A nanobody on a bacterial PTS EIIA type-2 domain: a study in side-chain chemistry

The target is a PTS EIIA type-2 domain-containing protein from bacteria, and the binder is a nanobody, a single antibody domain that meets its target mainly through three loops, CDR1, CDR2 and CDR3. Domains of the EIIA family pass phosphate along the relay that bacteria use to import sugars. Residues are numbered sequentially along each chain, not by an antibody scheme.

Target sequence: MKIDEILKKESVIPDLAGKNKPEVIKEMAQCLKKNNIIKNDQALFETLMEREKLGSTGIGENVAIPHGKSDEVTKIITVFARSLNGVDFESLDQKPVHFVCMVIAPAHSTGQHLKVLARISRLFKNQGLREGVLKSENSDAIYSILLEEDSKFI

Starting nanobody sequence: QVQLQESGGGLVQAGGSLRLSCAASGRTSSVDKYGWFRQAPGTEREFVAAIYPSVDYTYYADSVKGRFTISIDKAKNTVYLQMNSLKPEDTAVYYCAAKDVNNLRNIFQYWGQGTQVTVSS

In silico complex, binder last:
């Protein structure tokens, strides 16, 4: 499943205001509500935070992939966010997070989101992509770089 | 600089309740998380509970889930720990802690002097 199938241009946040994990997750859930993708951003926030209790999704190298299920969506959707100054996401390597990709799967999903998580993780192992995203002027530039790099995978 | 002052400790029988208070002063606007920790004699300090005031999000150590509740009165900059169904193993000095918003590592920089809680059987 390619990034352009699951990420809308309007769901790219070029600079997060949040400074810590719950603030960022709340801000990104609110983005989905603002874009009329979901109605209950508070319930989504709570679901995502419950998943974080099992272990931080800050997987290292400045990347976090918060994820969960929602009965408000019929297909996998994502929100991508950059933090220029960094976020305390309680990351496993105890380093700040600059790249957050939230993944929301339908409530009845049987694991398709795991492929999306793996694809995002693979994309962000590329140091050139991470540097290019940080240097991007705006959300449109971020979106273009993500799609360009993703086009290199089947 | 943030200063933290705990109060409300004391002696209570098992099954009883206490409410601890932590008055925060100084540059409290720079605090993004408050926590409670405890230390019994001869042990390492252990995590009890934390709150992120900006989003009112709380989390707890497994040993206290369902019995303890952390909360904050933002107007008074006072953090509370409501301790119910107290057990003798809850006996410890309880410390309030605060984390600076600019510290991107999940560690607490400011600590109170502690308040003694003693739970008798």
């Amino acid at each position: 499943m390619k990034i352009d199938e699951i990420l809308k241009k309007e769901s790219v946040i070029p600079d997060l205001a949040g400074k810590n994990k719950p603030e960022v997750i709340k801000e990104m859930a609110q983005c989905l509500k603002k874009n009329n993708i979901i109605k209950n951003d508070q319930a989504l926030f709570e679901t995502l935070m419950e998943r974080e209790k099992l272990g931080s999704t800050g997987i290292g190298e400045n990347v976090a992939i918060p994820h969960g299920k929602s009965d408000e969506v019929t297909k996998i959707i994502t929100v991508f966010a950059r933090s220029l100054n960094g976020v305390d996401f309680e990351s496993l390597d105890q380093k700040p997070v600059h790249f957050v990709c939230m993944v929301i799967a339908p409530a009845h999903s049987t694991g398709q989101h795991l492929k999306v998580l793996a694809r995002i993780s693979r994309l962000f192992k590329n140091q050139g992509l991470r540097e290019g995203v940080l240097k991007s002027e705006n959300s449109d530039a971020i979106y273009s770089i993500l799609l360009e790099e993703d086009s290199k995978f089947i | 600089q943030v200063q933290l002052q705990e109060s409300g400790g004391g002696l209570v029988q098992a099954g009883g309740s206490l409410r601890l208070s932590c008055a925060a002063s100084g540059r409290t606007s720079s605090v993004d998380k408050y926590g409670w920790f405890r230390q019994a004699p001869g042990t390492e300090r252990e995590f009890v509970a934390a709150i992120y005031p900006s989003v009112d999000y709380t989390y707890y150590a497994d040993s206290v889930k369902g019995r303890f509740t952390i909360s904050i009165d933002k107007a008074k900059n006072t953090v509370y720990l409501q301790m119910n169904s107290l057990k003798p193993e809850d006996t410890a000095v309880y410390y309030c802690a605060a984390k600076d918003v600019n510290n991107l590592r999940n560690i607490f920089q400011y600590w109170g002097q502690g308040t003694q809680v003693t739970v008798s059987s």

Every structure and every change in binding described here was computed by a model; none was measured in a laboratory.

The site on the target is chemically mixed. Its helices supply P22, E23, K26, F45, M49 and K53, and its loops supply K19, N20, N85, G86, V87, D88, E90 and P96. Greasy side chains, acids and lysines therefore lie within reach of one binder. In the starting pose, D32 in the binder's CDR1 hydrogen-bonds to the target's N20. In CDR2, Y52 packs against N20 and P22 and hydrogen-bonds to E90, S54 hydrogen-bonds to E23, V55 lies against P22, E23 and K26, and Y57 covers P22 and M49. In CDR3, K99 forms a salt bridge with D88, V101 rests on K19, L104 sits against G86 and P96, and N106 touches E90. Each step below changes the best design so far, and a substitution is carried forward only if the new design is predicted to bind better.

The first step makes three substitutions in CDR2: Y52L, S54W and V55I. If the binder is given all three, it will likely bind the target worse, and none is kept. Before the change, Y52 combines packing on N20 and P22 with a hydrogen bond to E90, S54 hydrogen-bonds to E23, and V55 packs on P22, E23 and K26. The model cannot place the variant reliably, so its new contacts are unknown. One likely factor is lost polarity, since leucine cannot replace the tyrosine's hydrogen bond, but the three changes cannot be separated.

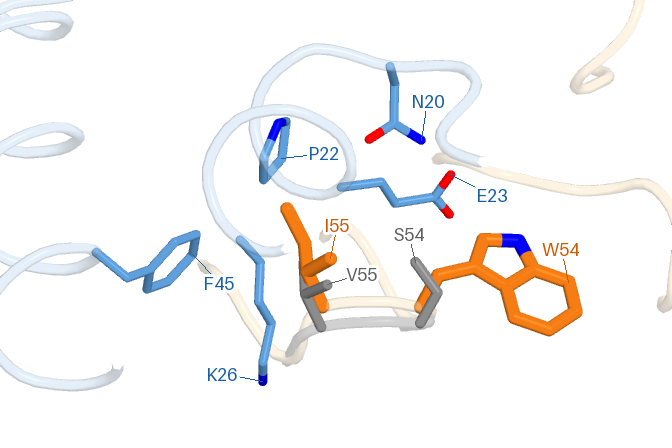
V55I and S54W laid onto the earlier design's pose, with the old side chains gray, the new ones orange, and target residues N20, P22, E23, K26 and F45 blue. Each close-up shows one of several predicted models, with close polar atoms joined by dashes; a bond that most other predictions lack is treated as absent in the text.

The second step turns to CDR3 with L104R. This substitution in the binder is expected to lower affinity for the target, so L104 stays. The leucine packs on G86 and P96 of the target, a small surface with no charge of its own. No dependable pose emerges for the arginine. A plausible reason is that a long, charged side chain is poorly suited to a spot that had held a compact greasy one.

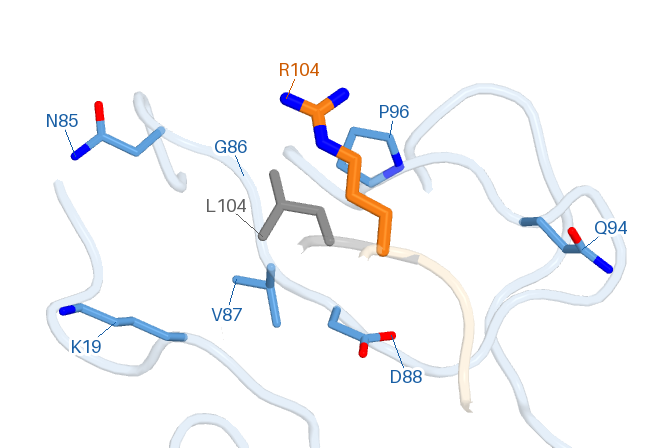
L104R, shown with target residues K19, N85, G86, V87, D88, Q94 and P96.

The third step is R105A, next door in CDR3. If it is engineered into this binder, the target is predicted to find it a looser partner, and the arginine is retained. R105 makes only light contact with D88 and Q94 on the target. Alanine has neither the length nor the positive charge to maintain even that, which may explain the loss, although the variant's own pose is too uncertain to confirm it.

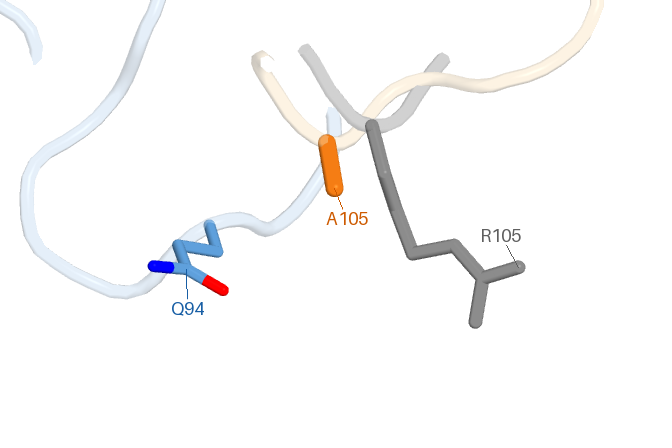
R105A, shown with target residue Q94.

The fourth step combines V55K, Y57K and R105N. Grafting them onto the best design so far is predicted to loosen its grip on the target, and all three are dropped. V55 had packed on P22, E23 and K26, Y57 on P22 and M49, and R105 had lightly touched D88 and Q94. The variant has no reliable pose. Two lysines replace side chains that had been packing, one of them beside the target's own K26, so misplaced charge is a reasonable suspicion; the blame cannot be divided among the three.

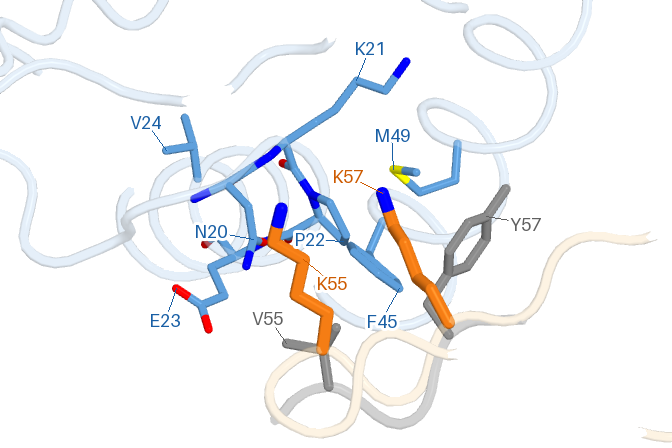
V55K and Y57K laid onto the earlier design's pose, with target residues N20, K21, P22, E23, V24, F45 and M49.

The fifth step tests one CDR2 position alone, with Y57H. With this substitution introduced, the predicted affinity of the binder for the target falls, and Y57 remains. The tyrosine lies over P22 and M49, both greasy. Histidine is also aromatic, but it is smaller and more polar, so it probably covers that surface less well. Its actual placement is not resolved by the model.

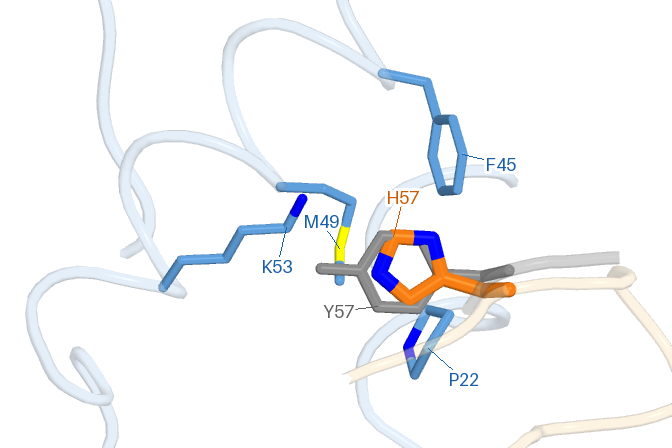
Y57H, shown with target residues P22, F45, M49 and K53.

The sixth step brings together Y57N, Y59F and K99L. If the binder is given these substitutions, it will likely bind the target worse, and the design is left as it was. Y57 packs on P22 and M49, Y59 only grazes E90, and K99 holds a salt bridge with D88. Leucine carries no charge, so K99L must give up that salt bridge, and asparagine offers much less surface than tyrosine. Either could contribute, but the trio was tested only as a set and its pose is not trustworthy.

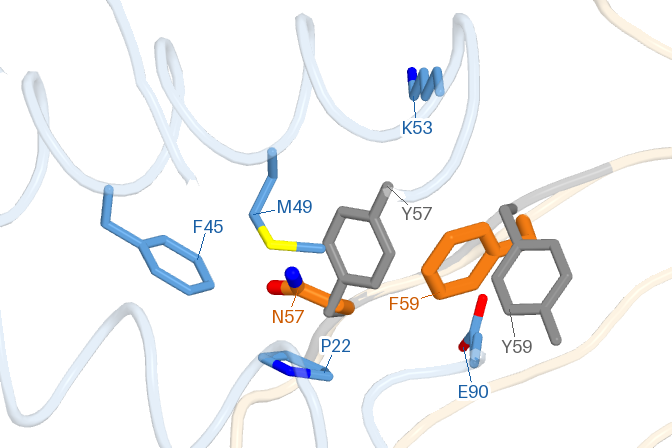
Y57N and Y59F laid onto the earlier design's pose, with target residues P22, F45, M49, K53 and E90.

The seventh step is V101S in CDR3. This substitution in the binder is expected to raise affinity for the target, and S101 is carried forward. V101 had packed on the target's K19, whereas S101 makes only slight contact with it. The gain therefore comes with less contact at this position, not more. Perhaps a small polar residue is more at ease beside a charged lysine than a greasy one is, but the contacts alone do not account for the improvement.

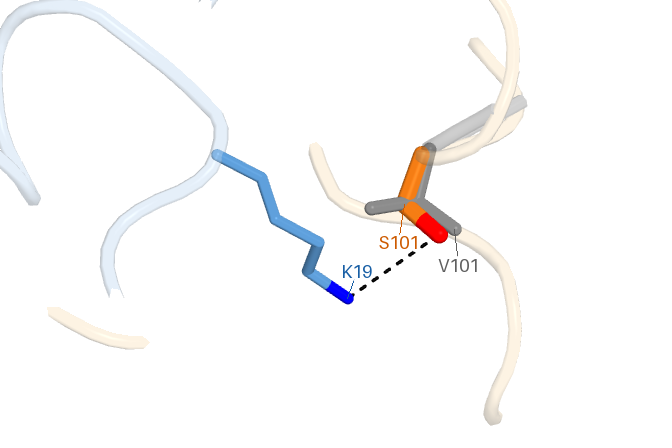
V101S, shown with target residue K19.

The eighth step returns to position 104 with L104H. If it is engineered into this binder, the target is predicted to find it a much looser partner, and the leucine stays. In the best design so far, L104 packs on G86, V87 and P96. Histidine is more polar and a different shape, and it likely gives up some of the greasy fit. The model offers no firm pose from which to see where the ring goes.

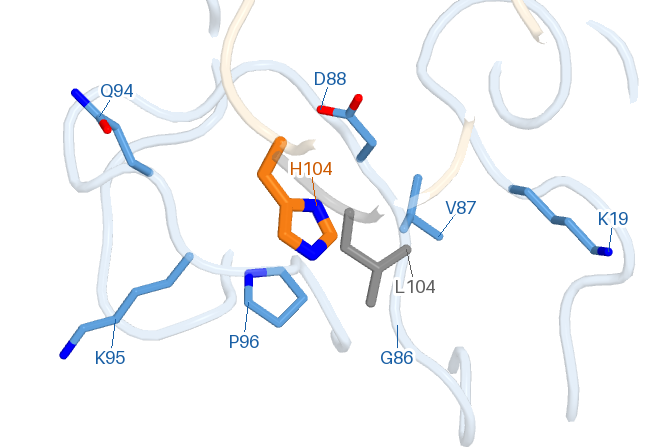
L104H, shown with target residues K19, G86, V87, D88, Q94, K95 and P96.

The ninth step is R105L. Grafting it onto the best design so far is predicted to loosen its grip on the target greatly, so R105 is kept. The arginine now hydrogen-bonds to the target's Q94. Leucine has some bulk but cannot form a side-chain hydrogen bond and has no charge. Since alanine was also predicted to be worse here, the polar, charged end of the arginine seems to matter, though the leucine variant's pose is unclear.

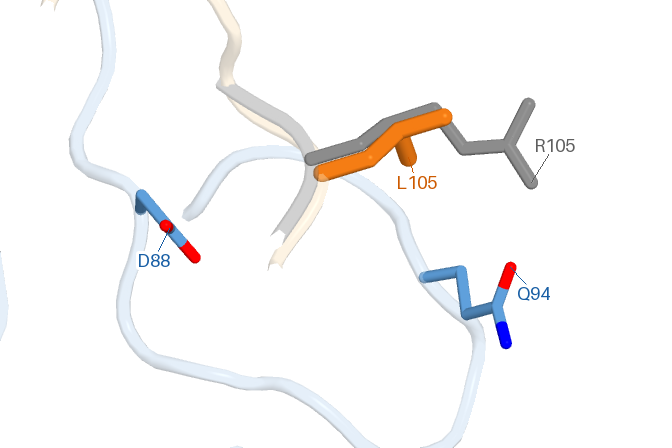
R105L, shown with target residues D88 and Q94.

The tenth step tries Y57H again, now in the improved background. With it introduced, the predicted affinity of the binder for the target falls sharply, and the tyrosine is retained once more. Y57 now packs on F45 as well as on P22 and M49, so there is more greasy surface for a replacement to cover. The smaller, more polar histidine again looks like a poor substitute, and again it has no settled position in the model.

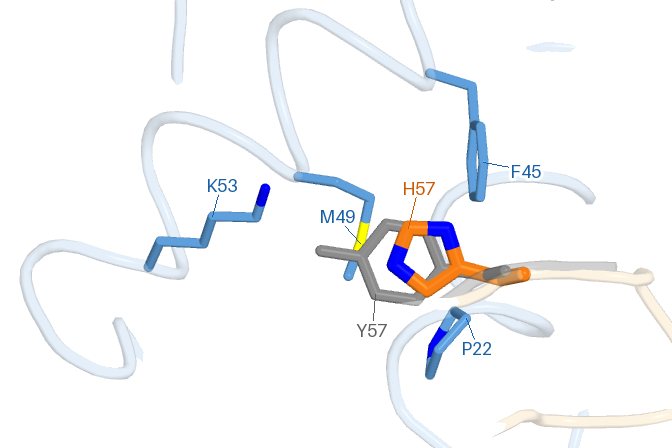
Y57H in the improved design, shown with target residues P22, F45, M49 and K53.

The eleventh step is N106R, in CDR3. If the binder is given this substitution, it will likely bind the target much worse, and N106 stays. On paper the change looks sensible, because N106 packs on the acidic E90 and arginine brings a positive charge. The contacts do not explain the failure, as the arginine has no reliable pose. Its length may be the difficulty, but that is only a guess.

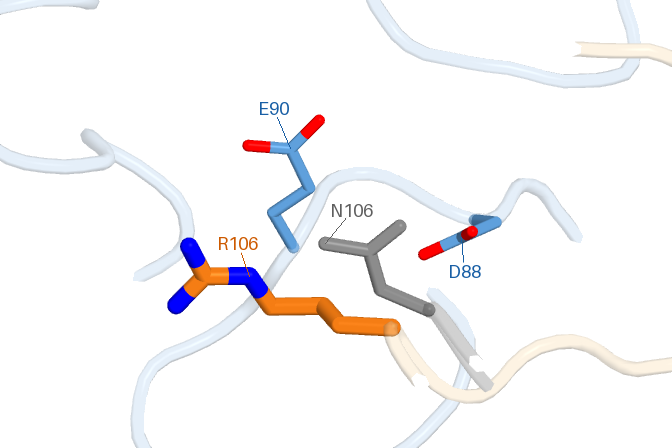
N106R, shown with target residues D88 and E90.

The twelfth step places a different side chain at the same position, N106H. This substitution in the binder is expected to raise affinity for the target, and H106 is carried forward. Where N106 packed only on E90, H106 packs on both D88 and E90 and hydrogen-bonds to D88. The binder's L104 also gains contact with D88. A ring that is polar yet shorter than arginine appears to suit this acidic pair, which would fit both results at this position.

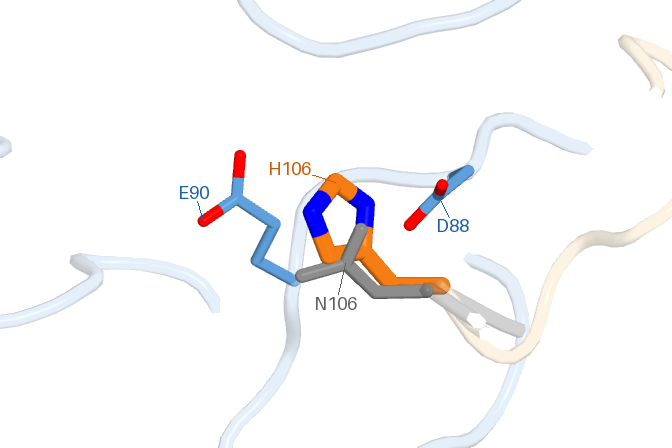
N106H, shown with target residues D88 and E90.

The thirteenth step combines Y52L, Y59H and S101W. If they are engineered into this binder, the target is predicted to find it a much looser partner, and none is adopted. Y52 had packed on N20 and P22 and hydrogen-bonded to E90, Y59 had no steady contact with the target, and S101 only brushed K19. Leucine again cannot supply the tyrosine's hydrogen bond, and tryptophan is far bulkier than serine. Either may contribute, but the set does not say which, and the pose is not dependable.

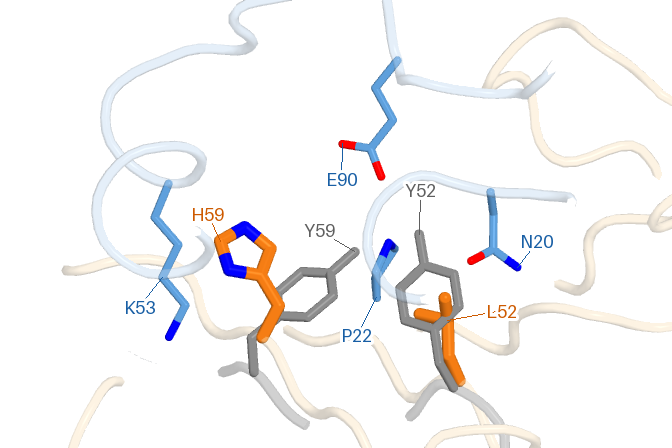
Y52L and Y59H, shown with target residues N20, P22, K53 and E90.

The fourteenth step is S101I. Grafting it onto the best design so far is predicted to loosen its grip on the target greatly, and S101 remains. Here the model does show the new contact: the isoleucine packs on K19, which the serine scarcely reaches. More contact thus accompanies a much worse prediction. As with the original valine, a greasy side chain against a charged lysine appears to be a poor bargain.

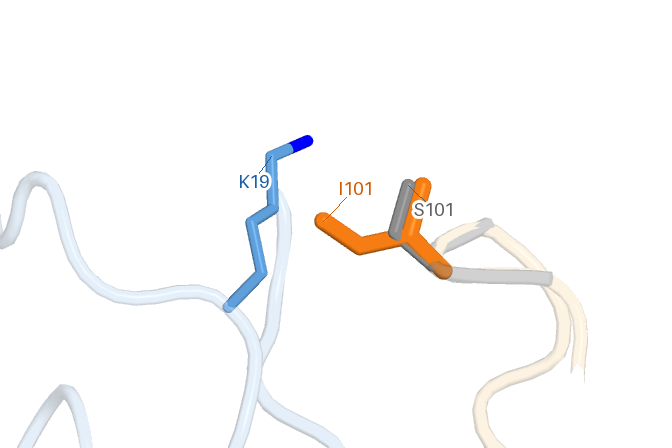
S101I, shown with target residue K19.

The fifteenth step is H106P. With this substitution introduced, the predicted affinity of the binder for the target falls, and the histidine is kept. H106 had hydrogen-bonded to D88 and packed on D88 and E90. P106 packs on E90 and Q94 instead, and the contact between the binder's L104 and D88 disappears too. Proline's side chain cannot form a hydrogen bond, so losing the link to D88 is the likeliest cause.

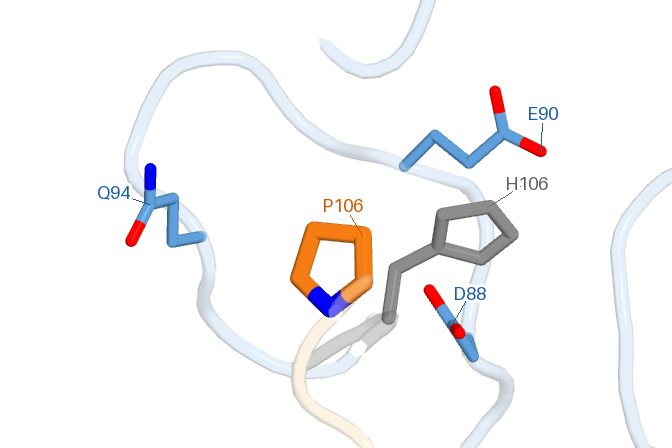
H106P, shown with target residues D88, E90 and Q94.

The sixteenth step makes three substitutions in CDR3: S101V, N103Y and H106N. If the binder is given them, it will likely bind the target much worse, and the design stays unchanged. Two of them restore the starting residues at positions 101 and 106, undoing changes that were each predicted to help. That would be enough to expect a loss, but N103Y, at a residue that barely meets D88, was not tested alone and may add to it. The variant's pose is unreliable.

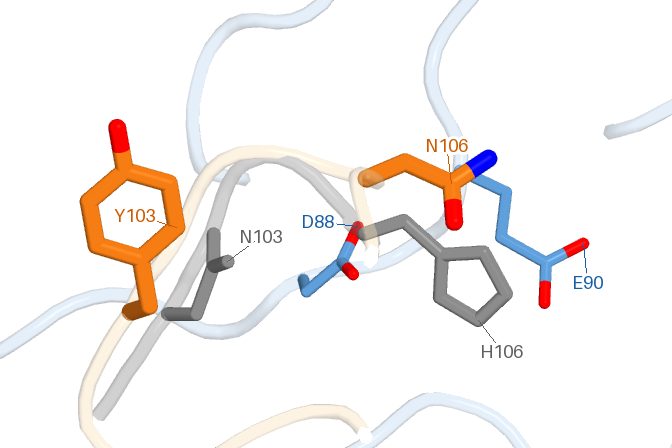
H106N and N103Y, shown with target residues D88 and E90.

The seventeenth step combines S29Y in CDR1, Y59E in CDR2 and N103D in CDR3. Together in the binder they are expected to raise affinity for the target by a large margin, and all three are carried forward. The contacts do not explain why. Position 29 has no steady contact before or after. Y59 had none either, and E59 now lies near the target's E90, a like charge that should be unfavorable if anything. N103 had lightly touched D88, and D103 has no lasting contact. No single substitution can be given the credit.

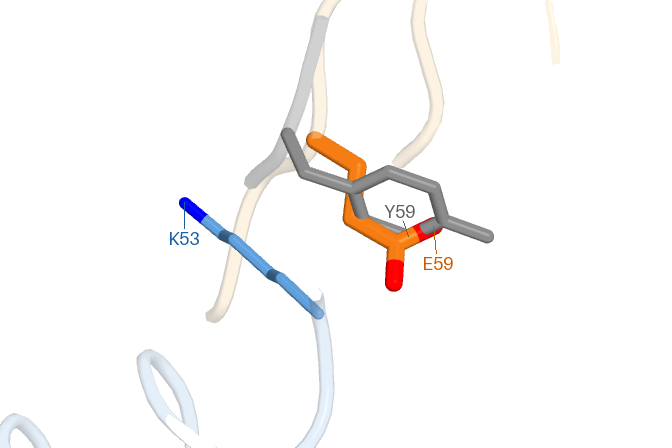
Y59E, shown with target residue K53.

The eighteenth step combines V55Y, Y57R and K99R. If they are engineered into this binder, the target is predicted to find it a much looser partner, and all three are rejected. V55 had packed on E23 and K26, Y57 on P22, F45 and M49, and K99 had both packed on D88 and formed a salt bridge with it. K99R preserves the positive charge, so loss of charge there is not an obvious cause. Putting arginine on the greasy patch under Y57 is a likelier one, but without a firm pose or separate tests it remains an inference.

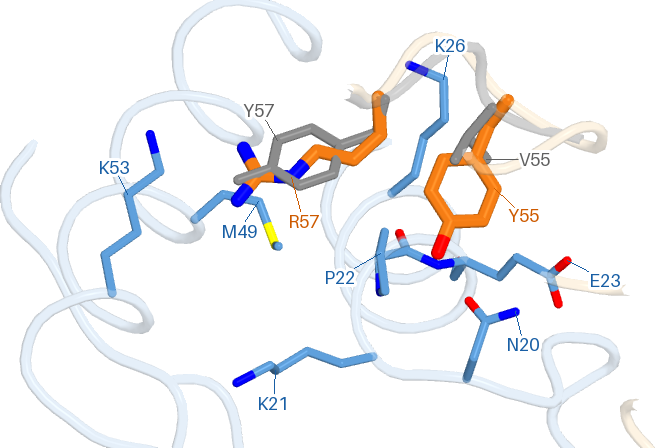
V55Y and Y57R laid onto the earlier design's pose, with target residues N20, K21, P22, E23, K26, M49 and K53.

The best design overall is the one reached at the seventeenth step. It differs from the starting nanobody by S29Y, Y59E, V101S, N103D and N106H, and its binding is predicted to be far better than the start's.

Final nanobody sequence: QVQLQESGGGLVQAGGSLRLSCAASGRTYSVDKYGWFRQAPGTEREFVAAIYPSVDYTEYADSVKGRFTISIDKAKNTVYLQMNSLKPEDTAVYYCAAKDSNDLRHIFQYWGQGTQVTVSS

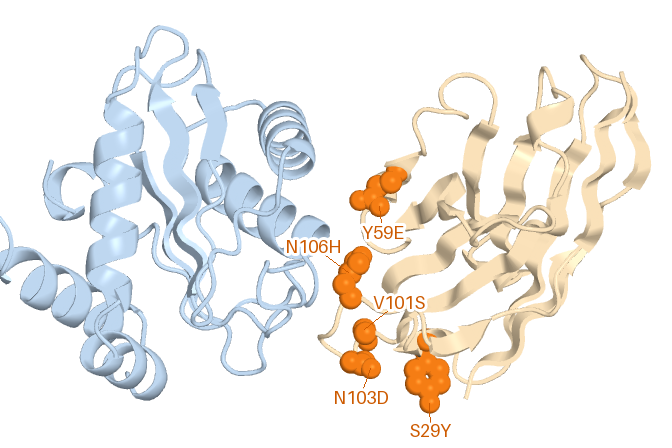
The whole final complex, with the target pale blue, the binder pale orange, and the side chains that differ from the start as orange spheres.

What the predictions favor for this target is a binder that matches each part of a mixed surface with its own kind of side chain. Over the greasy patch of P22, F45 and M49, position 57 calls for a large aromatic residue, and tyrosine serves. Histidine was predicted to be worse there twice on its own, and asparagine, lysine and arginine all appeared in losing combinations. Against G86, V87 and P96, position 104 favors a compact greasy residue such as leucine, not histidine or arginine.

The acids D88 and E90 want polar partners of the right size. Histidine at 106 is the best residue tried, ahead of asparagine, proline and arginine, which shows that positive charge alone is not enough. K99 keeps its salt bridge with D88, though its replacements were tested only alongside other changes. R105 is best left as arginine, since alanine and leucine were each predicted to be worse. Y52, which packs on N20 and P22 and hydrogen-bonds to E90, also looks worth keeping, but leucine there was never tested alone. The same caution applies to S54, beside E23, and to V55, beside E23 and K26. D32, which hydrogen-bonds to N20, was never varied.

Beside K19, position 101 favors small, polar serine. Valine and isoleucine pack more closely on the lysine yet are predicted to bind less well, a reminder that added contact is not the same as added affinity. The gain from S29Y, Y59E and N103D is best treated as belonging to the set until each is tested alone. What to avoid is charge on the greasy patches, greasy bulk against K19, and the loss of polar links to D88, Q94 and E90.